Side-chain replacements in an antibody Fv against a Pseudomonas PAS domain protein

The target is a PAS domain-containing protein from Pseudomonas, and the sequence here may be just one domain of it.

Target sequence: MSTALQLLQQIDAAYQRLHGKGIGADVFDGEESGRLDWLHEQAPFALLAHDASADPRFIYVNAAARQAFGYGEEEFIGLPSRLSADADAQADRDAILASVRERGFAQGYAGTRIRKDGSHFRIERGELWQLDEPKGQAALVWAAA

Starting Fv: VH: EVQLVQSGAEVKKPGASVKVSCKASGYTFTSYYMYWVRQAPGQGLEWIGEIDPSDGSTNFNEKFKSRATLTVDTSTSTAYLELSSLRSEDTAVYYCARPRGSSYWGQGTLVTVSS VL: DIQMTQSPSSLSASVGDRVTITCKASQNIYNMVAWFQQKPGKAPKGLIYSAKNLYSGVPSRFSGSGSGTDFTLTISSLQPEDFATYYCQQKYNYPYTFGQGTKVEIK

This is the structural model for those sequences.
Amino acid sequence: MSTALQLLQQIDAAYQRLHGKGIGADVFDGEESGRLDWLHEQAPFALLAHDASADPRFIYVNAAARQAFGYGEEEFIGLPSRLSADADAQADRDAILASVRERGFAQGYAGTRIRKDGSHFRIERGELWQLDEPKGQAALVWAAA
Amino acid sequence: EVQLVQSGAEVKKPGASVKVSCKASGYTFTSYYMYWVRQAPGQGLEWIGEIDPSDGSTNFNEKFKSRATLTVDTSTSTAYLELSSLRSEDTAVYYCARPRGSSYWGQGTLVTVSS
Amino acid sequence: DIQMTQSPSSLSASVGDRVTITCKASQNIYNMVAWFQQKPGKAPKGLIYSAKNLYSGVPSRFSGSGSGTDFTLTISSLQPEDFATYYCQQKYNYPYTFGQGTKVEIK
Repeated sequence: MSTALQLLQQIDAAYQRLHGKGIGADVFDGEESGRLDWLHEQAPFALLAHDASADPRFIYVNAAARQAFGYGEEEFIGLPSRLSADADAQADRDAILASVRERGFAQGYAGTRIRKDGSHFRIERGELWQLDEPKGQAALVWAAA
Repeated sequence: EVQLVQSGAEVKKPGASVKVSCKASGYTFTSYYMYWVRQAPGQGLEWIGEIDPSDGSTNFNEKFKSRATLTVDTSTSTAYLELSSLRSEDTAVYYCARPRGSSYWGQGTLVTVSS
Repeated sequence: DIQMTQSPSSLSASVGDRVTITCKASQNIYNMVAWFQQKPGKAPKGLIYSAKNLYSGVPSRFSGSGSGTDFTLTISSLQPEDFATYYCQQKYNYPYTFGQGTKVEIK
């Protein structure tokens, strides 16, 4: 199992502890043994996680996240997660991240993000949750057209 | 092997209610959503709603929300659809389904609503 | 509600033909489409999920493609057991609507 899939397994486990079901359980129609691969390669929603360092950096992204934000995997992993939002969106992003640190999860989140090329897009139907191992936060977001 | 076995055909008068059962076997009942779908004679498929057996939470097609109730009995691994205030246009075959994995469907329950 | 429009409503074909059925969504549904086969008097059977993945046990002559709003089910070489009605379904947002169906008949 790759490092990315090992991290995804931990991210999924944290989600399961909160919700009683794995990520994508309501929409994934394959066999359970294929769910993590589907989340990583095919899920239509962006799935991301960043660490708990002083300037948090992305440690996990799926294919939809790479497509939506316009980064390749090599440049996305290790990127400061604050760079996914421009100055106008930072206060909103900081507030939701602080709320998740305090409460452990958030749902129904919507906001504005910035791509590698500087263009803007909306995210919606966002779910965010705390990670204990590794420490950090994960997000599931849908990129609006 | 996964099986979904539904209750038998029903004949009802307008204004009555019907309760269709769907007994699941061969898998962990609380681990998978259960869908309900209907098909009027000669017509296509219509999604009614779903239930999560682990906590009883539901999502409905708004068309049915005021008249449909989805429940489960986890001790018997059985899901139920109750549809009230029946009309002639509710005449259909009603299916339970667990689409995840190999897409499992019950055999269908014909509900006929006639005066 | 997201509308799923299938084309054609019916078609006639011979054993061995390549058959193509299309499904158009009223909005972007990404890859969140499934395809089902239904024979008279029987429950539907799943063929394809997430636009292109075969359900277990489905013959490789079935394939799916598309993303966004336009999706296709293809049967590469039609067999006698493939004469049925086919439905697409979106699973992007509630309610999970079906297309109106495409009946594939023997020519």

Numbering runs sequentially along each chain, not by an antibody scheme. The target's site centres on a loop from A25 to E31, with K21 nearby. It also takes in helix residues E32, R35, W38 and Q42, loop residues P44 and R125, and the C-terminal stretch from W142.

All structures and all shifts in binding described here come from computation, and none has been checked by experiment. Each round is compared with the parent, meaning the best design so far.

1. What does light Y49S, in the framework beside CDR-L2, do? Result: predicted binding is greatly reduced, and the parent stays. The tyrosine lies against target D29 and G30, whereas with serine the complex cannot be modelled reliably. Serine keeps a hydroxyl but has no ring, so the central loop probably loses a surface to rest on.

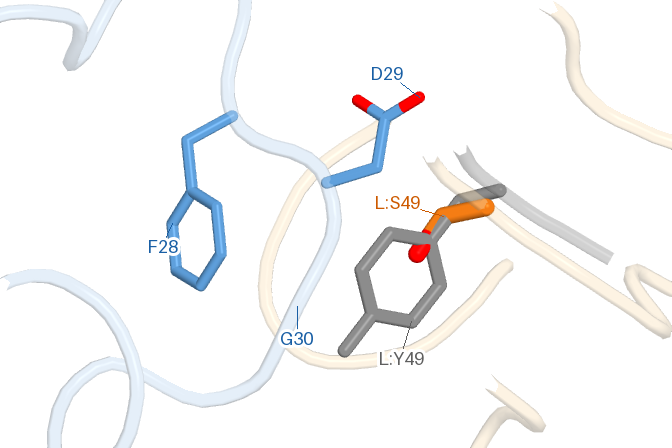
Light Y49S near target F28, D29 and G30, with the old side chain gray, the new one orange and target residues blue. Here and below, any dashes link polar atoms that lie close in one sampled model; the discussion ignores those that don't recur across predictions.

2. How do heavy G101Y in CDR-H3 and light Y92R in CDR-L3 fare together? Result: predicted affinity falls steeply, and neither is kept. Heavy G101 bonds backbone to backbone with target D29 and G30, while light Y92 touches W142 and hydrogen-bonds through its backbone to R125. The variant has no dependable placement. A ring may crowd the close backbone approach, or arginine may repel R125, but the pair cannot tell us which.

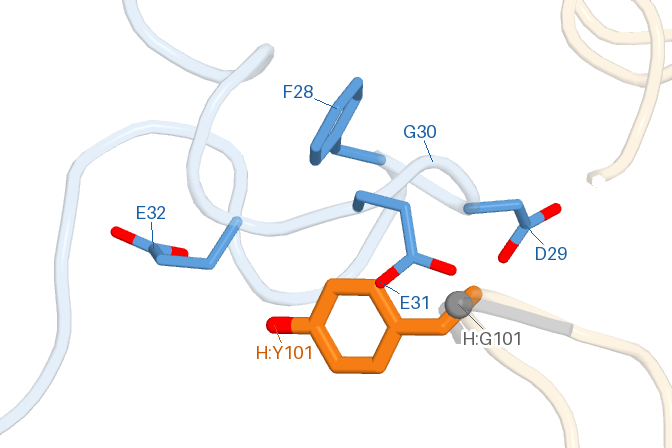
Heavy G101Y beside the target stretch from F28 to E32.

3. What follows from heavy P99G in CDR-H3 with light Y55F in CDR-L2? Result: the variant is inferior by the score and is set aside. Heavy P99 only grazes target D29, and glycine makes no lasting contact. Light F55 rests on D29 as the tyrosine does. So small a change in contacts explains little, though glycine might loosen CDR-H3.

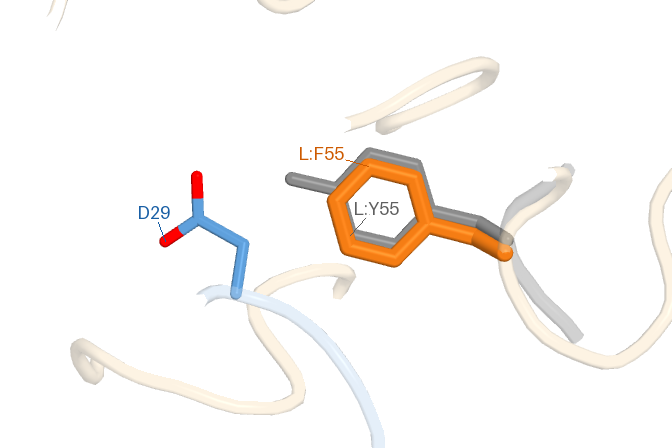
Light Y55F with target D29.

4. What about light Y92F alone? Result: predicted binding is essentially unchanged, so the parent stands. Phenylalanine still meets target W142, although the backbone hydrogen bond to R125 drops out. Neither that bond nor the tyrosine hydroxyl appears essential.

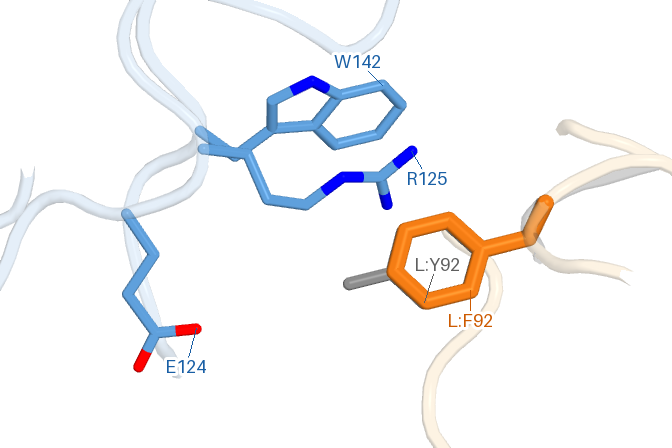
Light Y92F among target E124, R125 and W142.

5. How does light Y55K compare? Result: predicted affinity rises, and this becomes the parent. Where tyrosine leans on target D29, lysine donates a hydrogen bond to its backbone. Heavy R100 also gains bonds to the backbone of A25 and F28, while light S50 loses its close packing with W38. A flexible, positive donor plausibly suits this acidic loop, although the modelled contact is not a salt bridge.

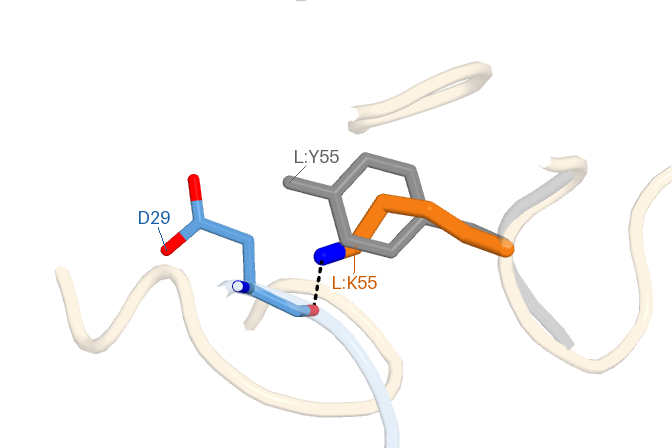
Light Y55K next to target D29.

6. What happens with light Y92W? Result: it is predicted to be harmless but no advance, and is not adopted. Tryptophan keeps the contact with target W142 and the backbone bond to R125, and also reaches P44. Meanwhile light Y30 loses its bond to the backbone of A143, so gain and loss may cancel.

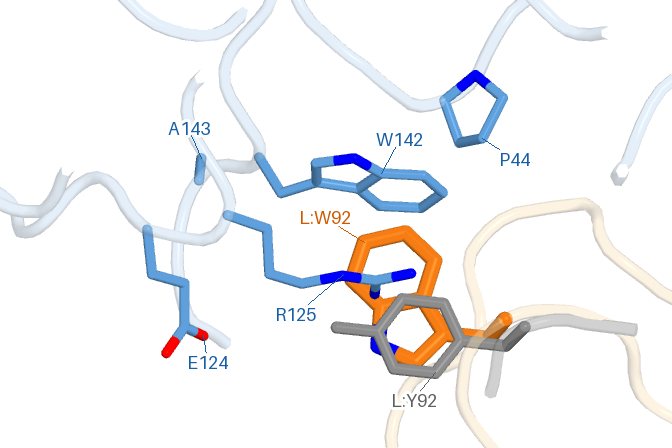
Light Y92W with target P44, E124, R125, W142 and A143.

7. What comes of heavy R100H in CDR-H3 with light K91Y in CDR-L3? Result: the pair is predicted to be very harmful and is dropped. In the parent, heavy R100 forms a salt bridge with target E32, lies along F28 and D29, and bonds to the loop's backbone, despite the like charge of R35 nearby. Light K91 forms a salt bridge with D29. The variant finds no trustworthy binding position. Removing positive charge from an acidic site is a likely cause, though the two replacements cannot be separated.

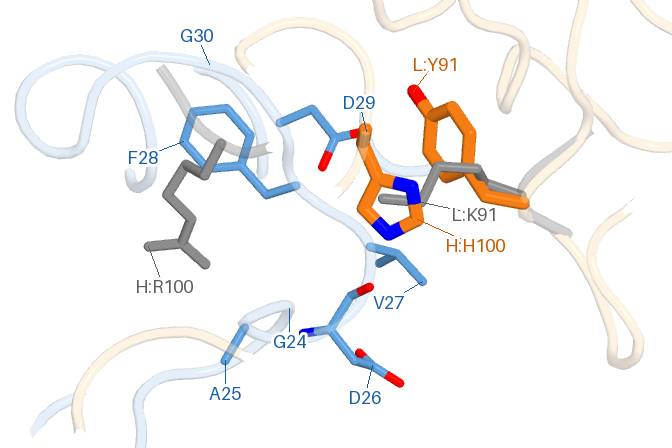
Heavy R100H and light K91Y, laid onto the parent's pose, with target G24 through G30.

8. Where do heavy S102R in CDR-H3 and light Y96W in CDR-L3 lead? Result: predicted binding is improved, and both are carried forward. Light Y96 only skims target D26 and V27, whereas the larger tryptophan settles against V27. Heavy R102, like the serine, hardly reaches E31, and heavy R100 gives up its bond to A25. Fuller hydrophobic contact, attraction to the acidic loop, or both could be responsible.

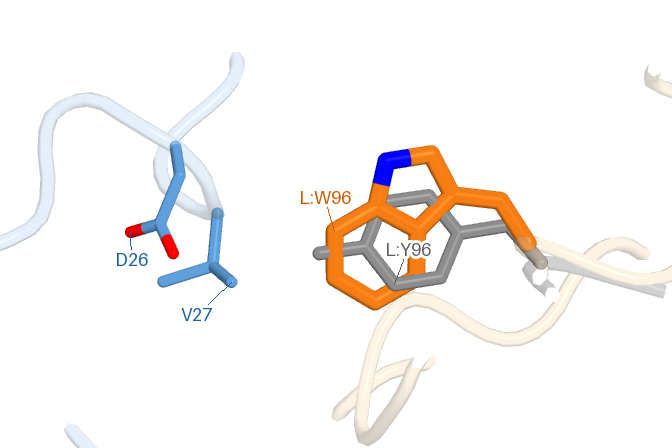
Light Y96W beside target D26 and V27.

9. What is the effect of light Y30F in CDR-L1? Result: predicted affinity holds about level, and the parent is retained. The ring stays against target P44, but the hydrogen bond to the backbone of A143 goes with the hydroxyl. That bond seems to contribute little.

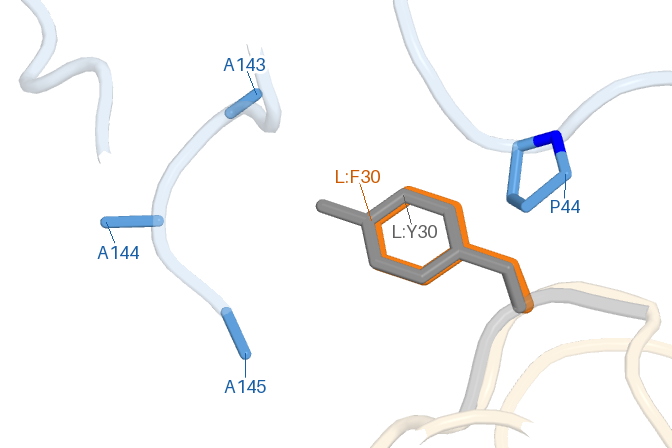
Light Y30F with target P44, A143, A144 and A145.

10. And heavy R102D? Result: predicted binding is reduced, so arginine stays. Arginine has only a marginal contact with target E31, but aspartate puts a negative charge close to that glutamate. Repulsion is the natural inference, though it does not prove that arginine outdoes the original serine.

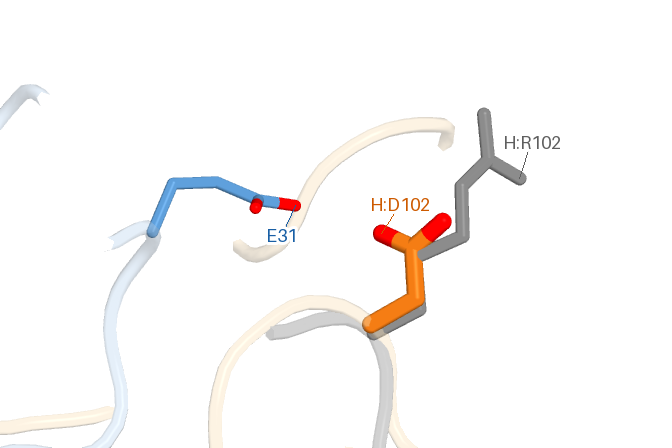
Heavy R102D near target E31.

11. What does light S56L in CDR-L2 bring? Result: it is predicted to be neutral and is not taken up. Serine scarcely meets target E31, while leucine lies against it. A hydrophobic group probably earns little from a charged partner at the rim.

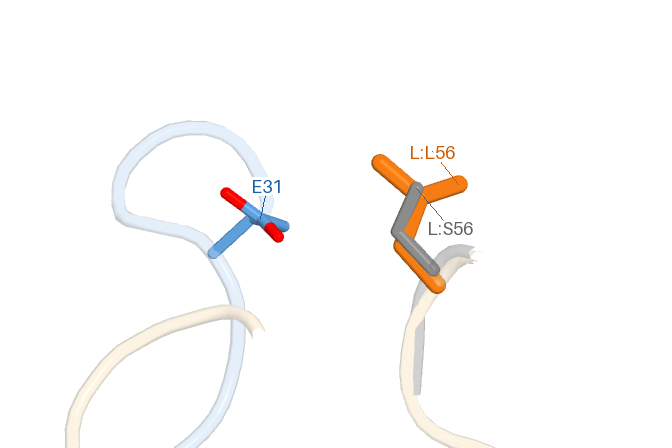
Light S56L alongside target E31.

12. How do light Y30K and light K55E perform as a pair? Result: the variant is far inferior by the score, and the parent continues. Light Y30 contacts target P44 and A143, and light K55 bonds to the backbone of D29. With both replaced, the docking is uncertain. Glutamate cannot donate that bond and may repel D29, while lysine lacks a ring for P44. Either could account for the decline.

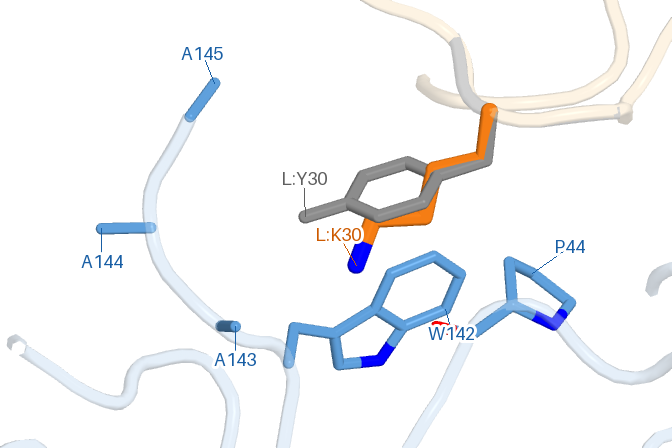
Light Y30K, laid onto the parent's pose, with target P44 and W142 through A145.

13. What about heavy Y35N in CDR-H1 with light Y49T? Result: predicted affinity drops sharply, and both are discarded. Heavy Y35 only brushes target D26, but light Y49 spans F28, D29 and G30 in this parent. No reliable complex emerges. Round 1 casts suspicion on the loss of the light-chain ring, although heavy Y35N may also contribute.

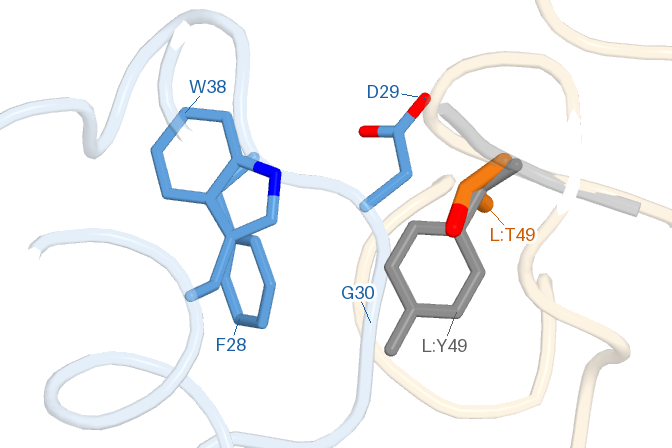
Light Y49T with target F28, D29, G30 and W38.

14. How does light Y49H fare? Result: it is predicted to be harmful, and tyrosine remains. Histidine still covers target F28, D29 and G30, but the bonding around D29 shifts. Light K91 loses its salt bridge to that residue, light K55 gains one, and heavy R100 adds a backbone bond to it. Set beside serine and threonine, this suggests that a ring preserves the binding position and that tyrosine's larger ring fits best.

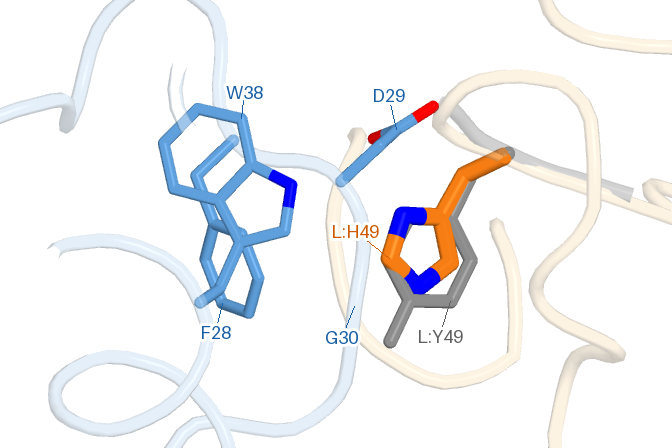
Light Y49H amid target F28, D29, G30 and W38.

15. What does heavy D52W in CDR-H2 do? Result: the variant is superior by the score and becomes the parent. Aspartate's salt bridge with target K21 gives way to tryptophan lying against that lysine, and heavy Y33 stops packing there. Further off, light N93 comes against R125 and light Y94 hydrogen-bonds to D26. An exposed salt bridge is often worth little, so covering lysine's hydrocarbon chain may pay more. Shedding a negative charge near an acidic site could also help.

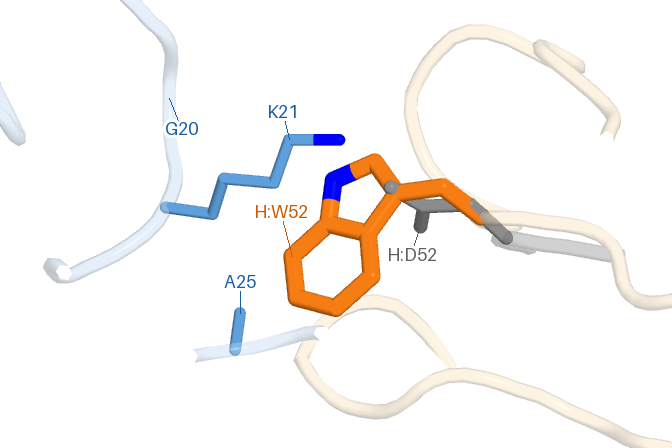
Heavy D52W with target G20, K21 and A25.

16. What follows from light Q27R in CDR-L1? Result: predicted binding is about the same, and the parent is kept. Glutamine makes only slight contact with target A145, and arginine makes none consistently. Positive charge seems to bring nothing this far from the acidic loop.

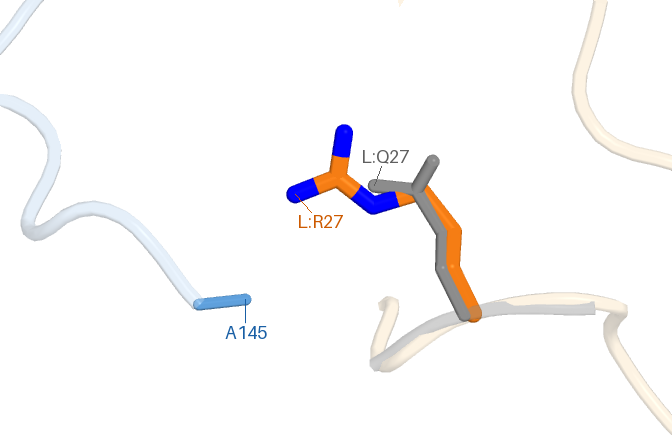
Light Q27R and target A145.

17. How does light Y92I compare? Result: predicted affinity shows no clear change, so tyrosine stays. Isoleucine meets target P44 as well as W142. The backbone bond to R125 is lost, while light N93 trades packing against R125 for a hydrogen bond. Given the phenylalanine and tryptophan variants, this position appears to accept various bulky hydrophobic groups, aromatic or not.

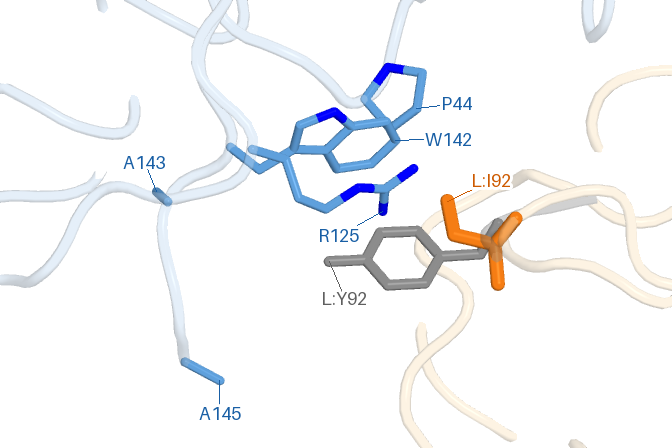
Light Y92I with target P44, R125, W142, A143 and A145.

The best design overall is the one from round 15, carrying heavy D52W and S102R with light Y55K and Y96W. Its predicted binding is greatly improved over the start, and its interface is modelled with confidence.

Final Fv: VH: EVQLVQSGAEVKKPGASVKVSCKASGYTFTSYYMYWVRQAPGQGLEWIGEIWPSDGSTNFNEKFKSRATLTVDTSTSTAYLELSSLRSEDTAVYYCARPRGRSYWGQGTLVTVSS VL: DIQMTQSPSSLSASVGDRVTITCKASQNIYNMVAWFQQKPGKAPKGLIYSAKNLKSGVPSRFSGSGSGTDFTLTISSLQPEDFATYYCQQKYNYPWTFGQGTKVEIK

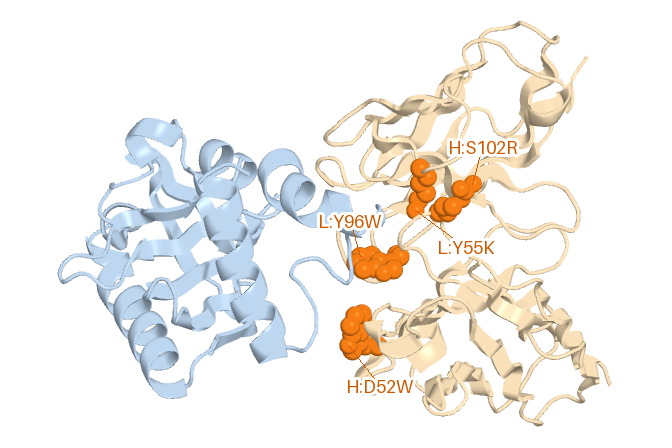
The whole final complex, with the target pale blue, the binder pale orange and side chains that differ from the start as orange spheres.

What, then, does this target want? The predictions favor a binder built around its acidic loop. Light Y49 supplies a broad ring under F28 to G30, light K55 donates to the backbone of D29, and light K91 and heavy R100 pair with D29 and E32. Heavy G101 allows a close backbone approach. The evidence for those last three positions comes from contacts and paired replacements only.

On the flanks, the predictions favor tryptophan at heavy 52 against target K21 and, as a pair, tryptophan at light 96 against V27 with arginine at heavy 102. Light 92 accepts bulky hydrophobic side chains against W142, and light 30 takes either tyrosine or phenylalanine against P44.

They argue against shrinking light 49 or placing an acid at heavy 102. Less certainly, they also argue against an acid at light 55, bulk at heavy 101, and loss of the charges at heavy 100 and light 91. The rim replacements tried at light 27 and 56 offer no predicted gain.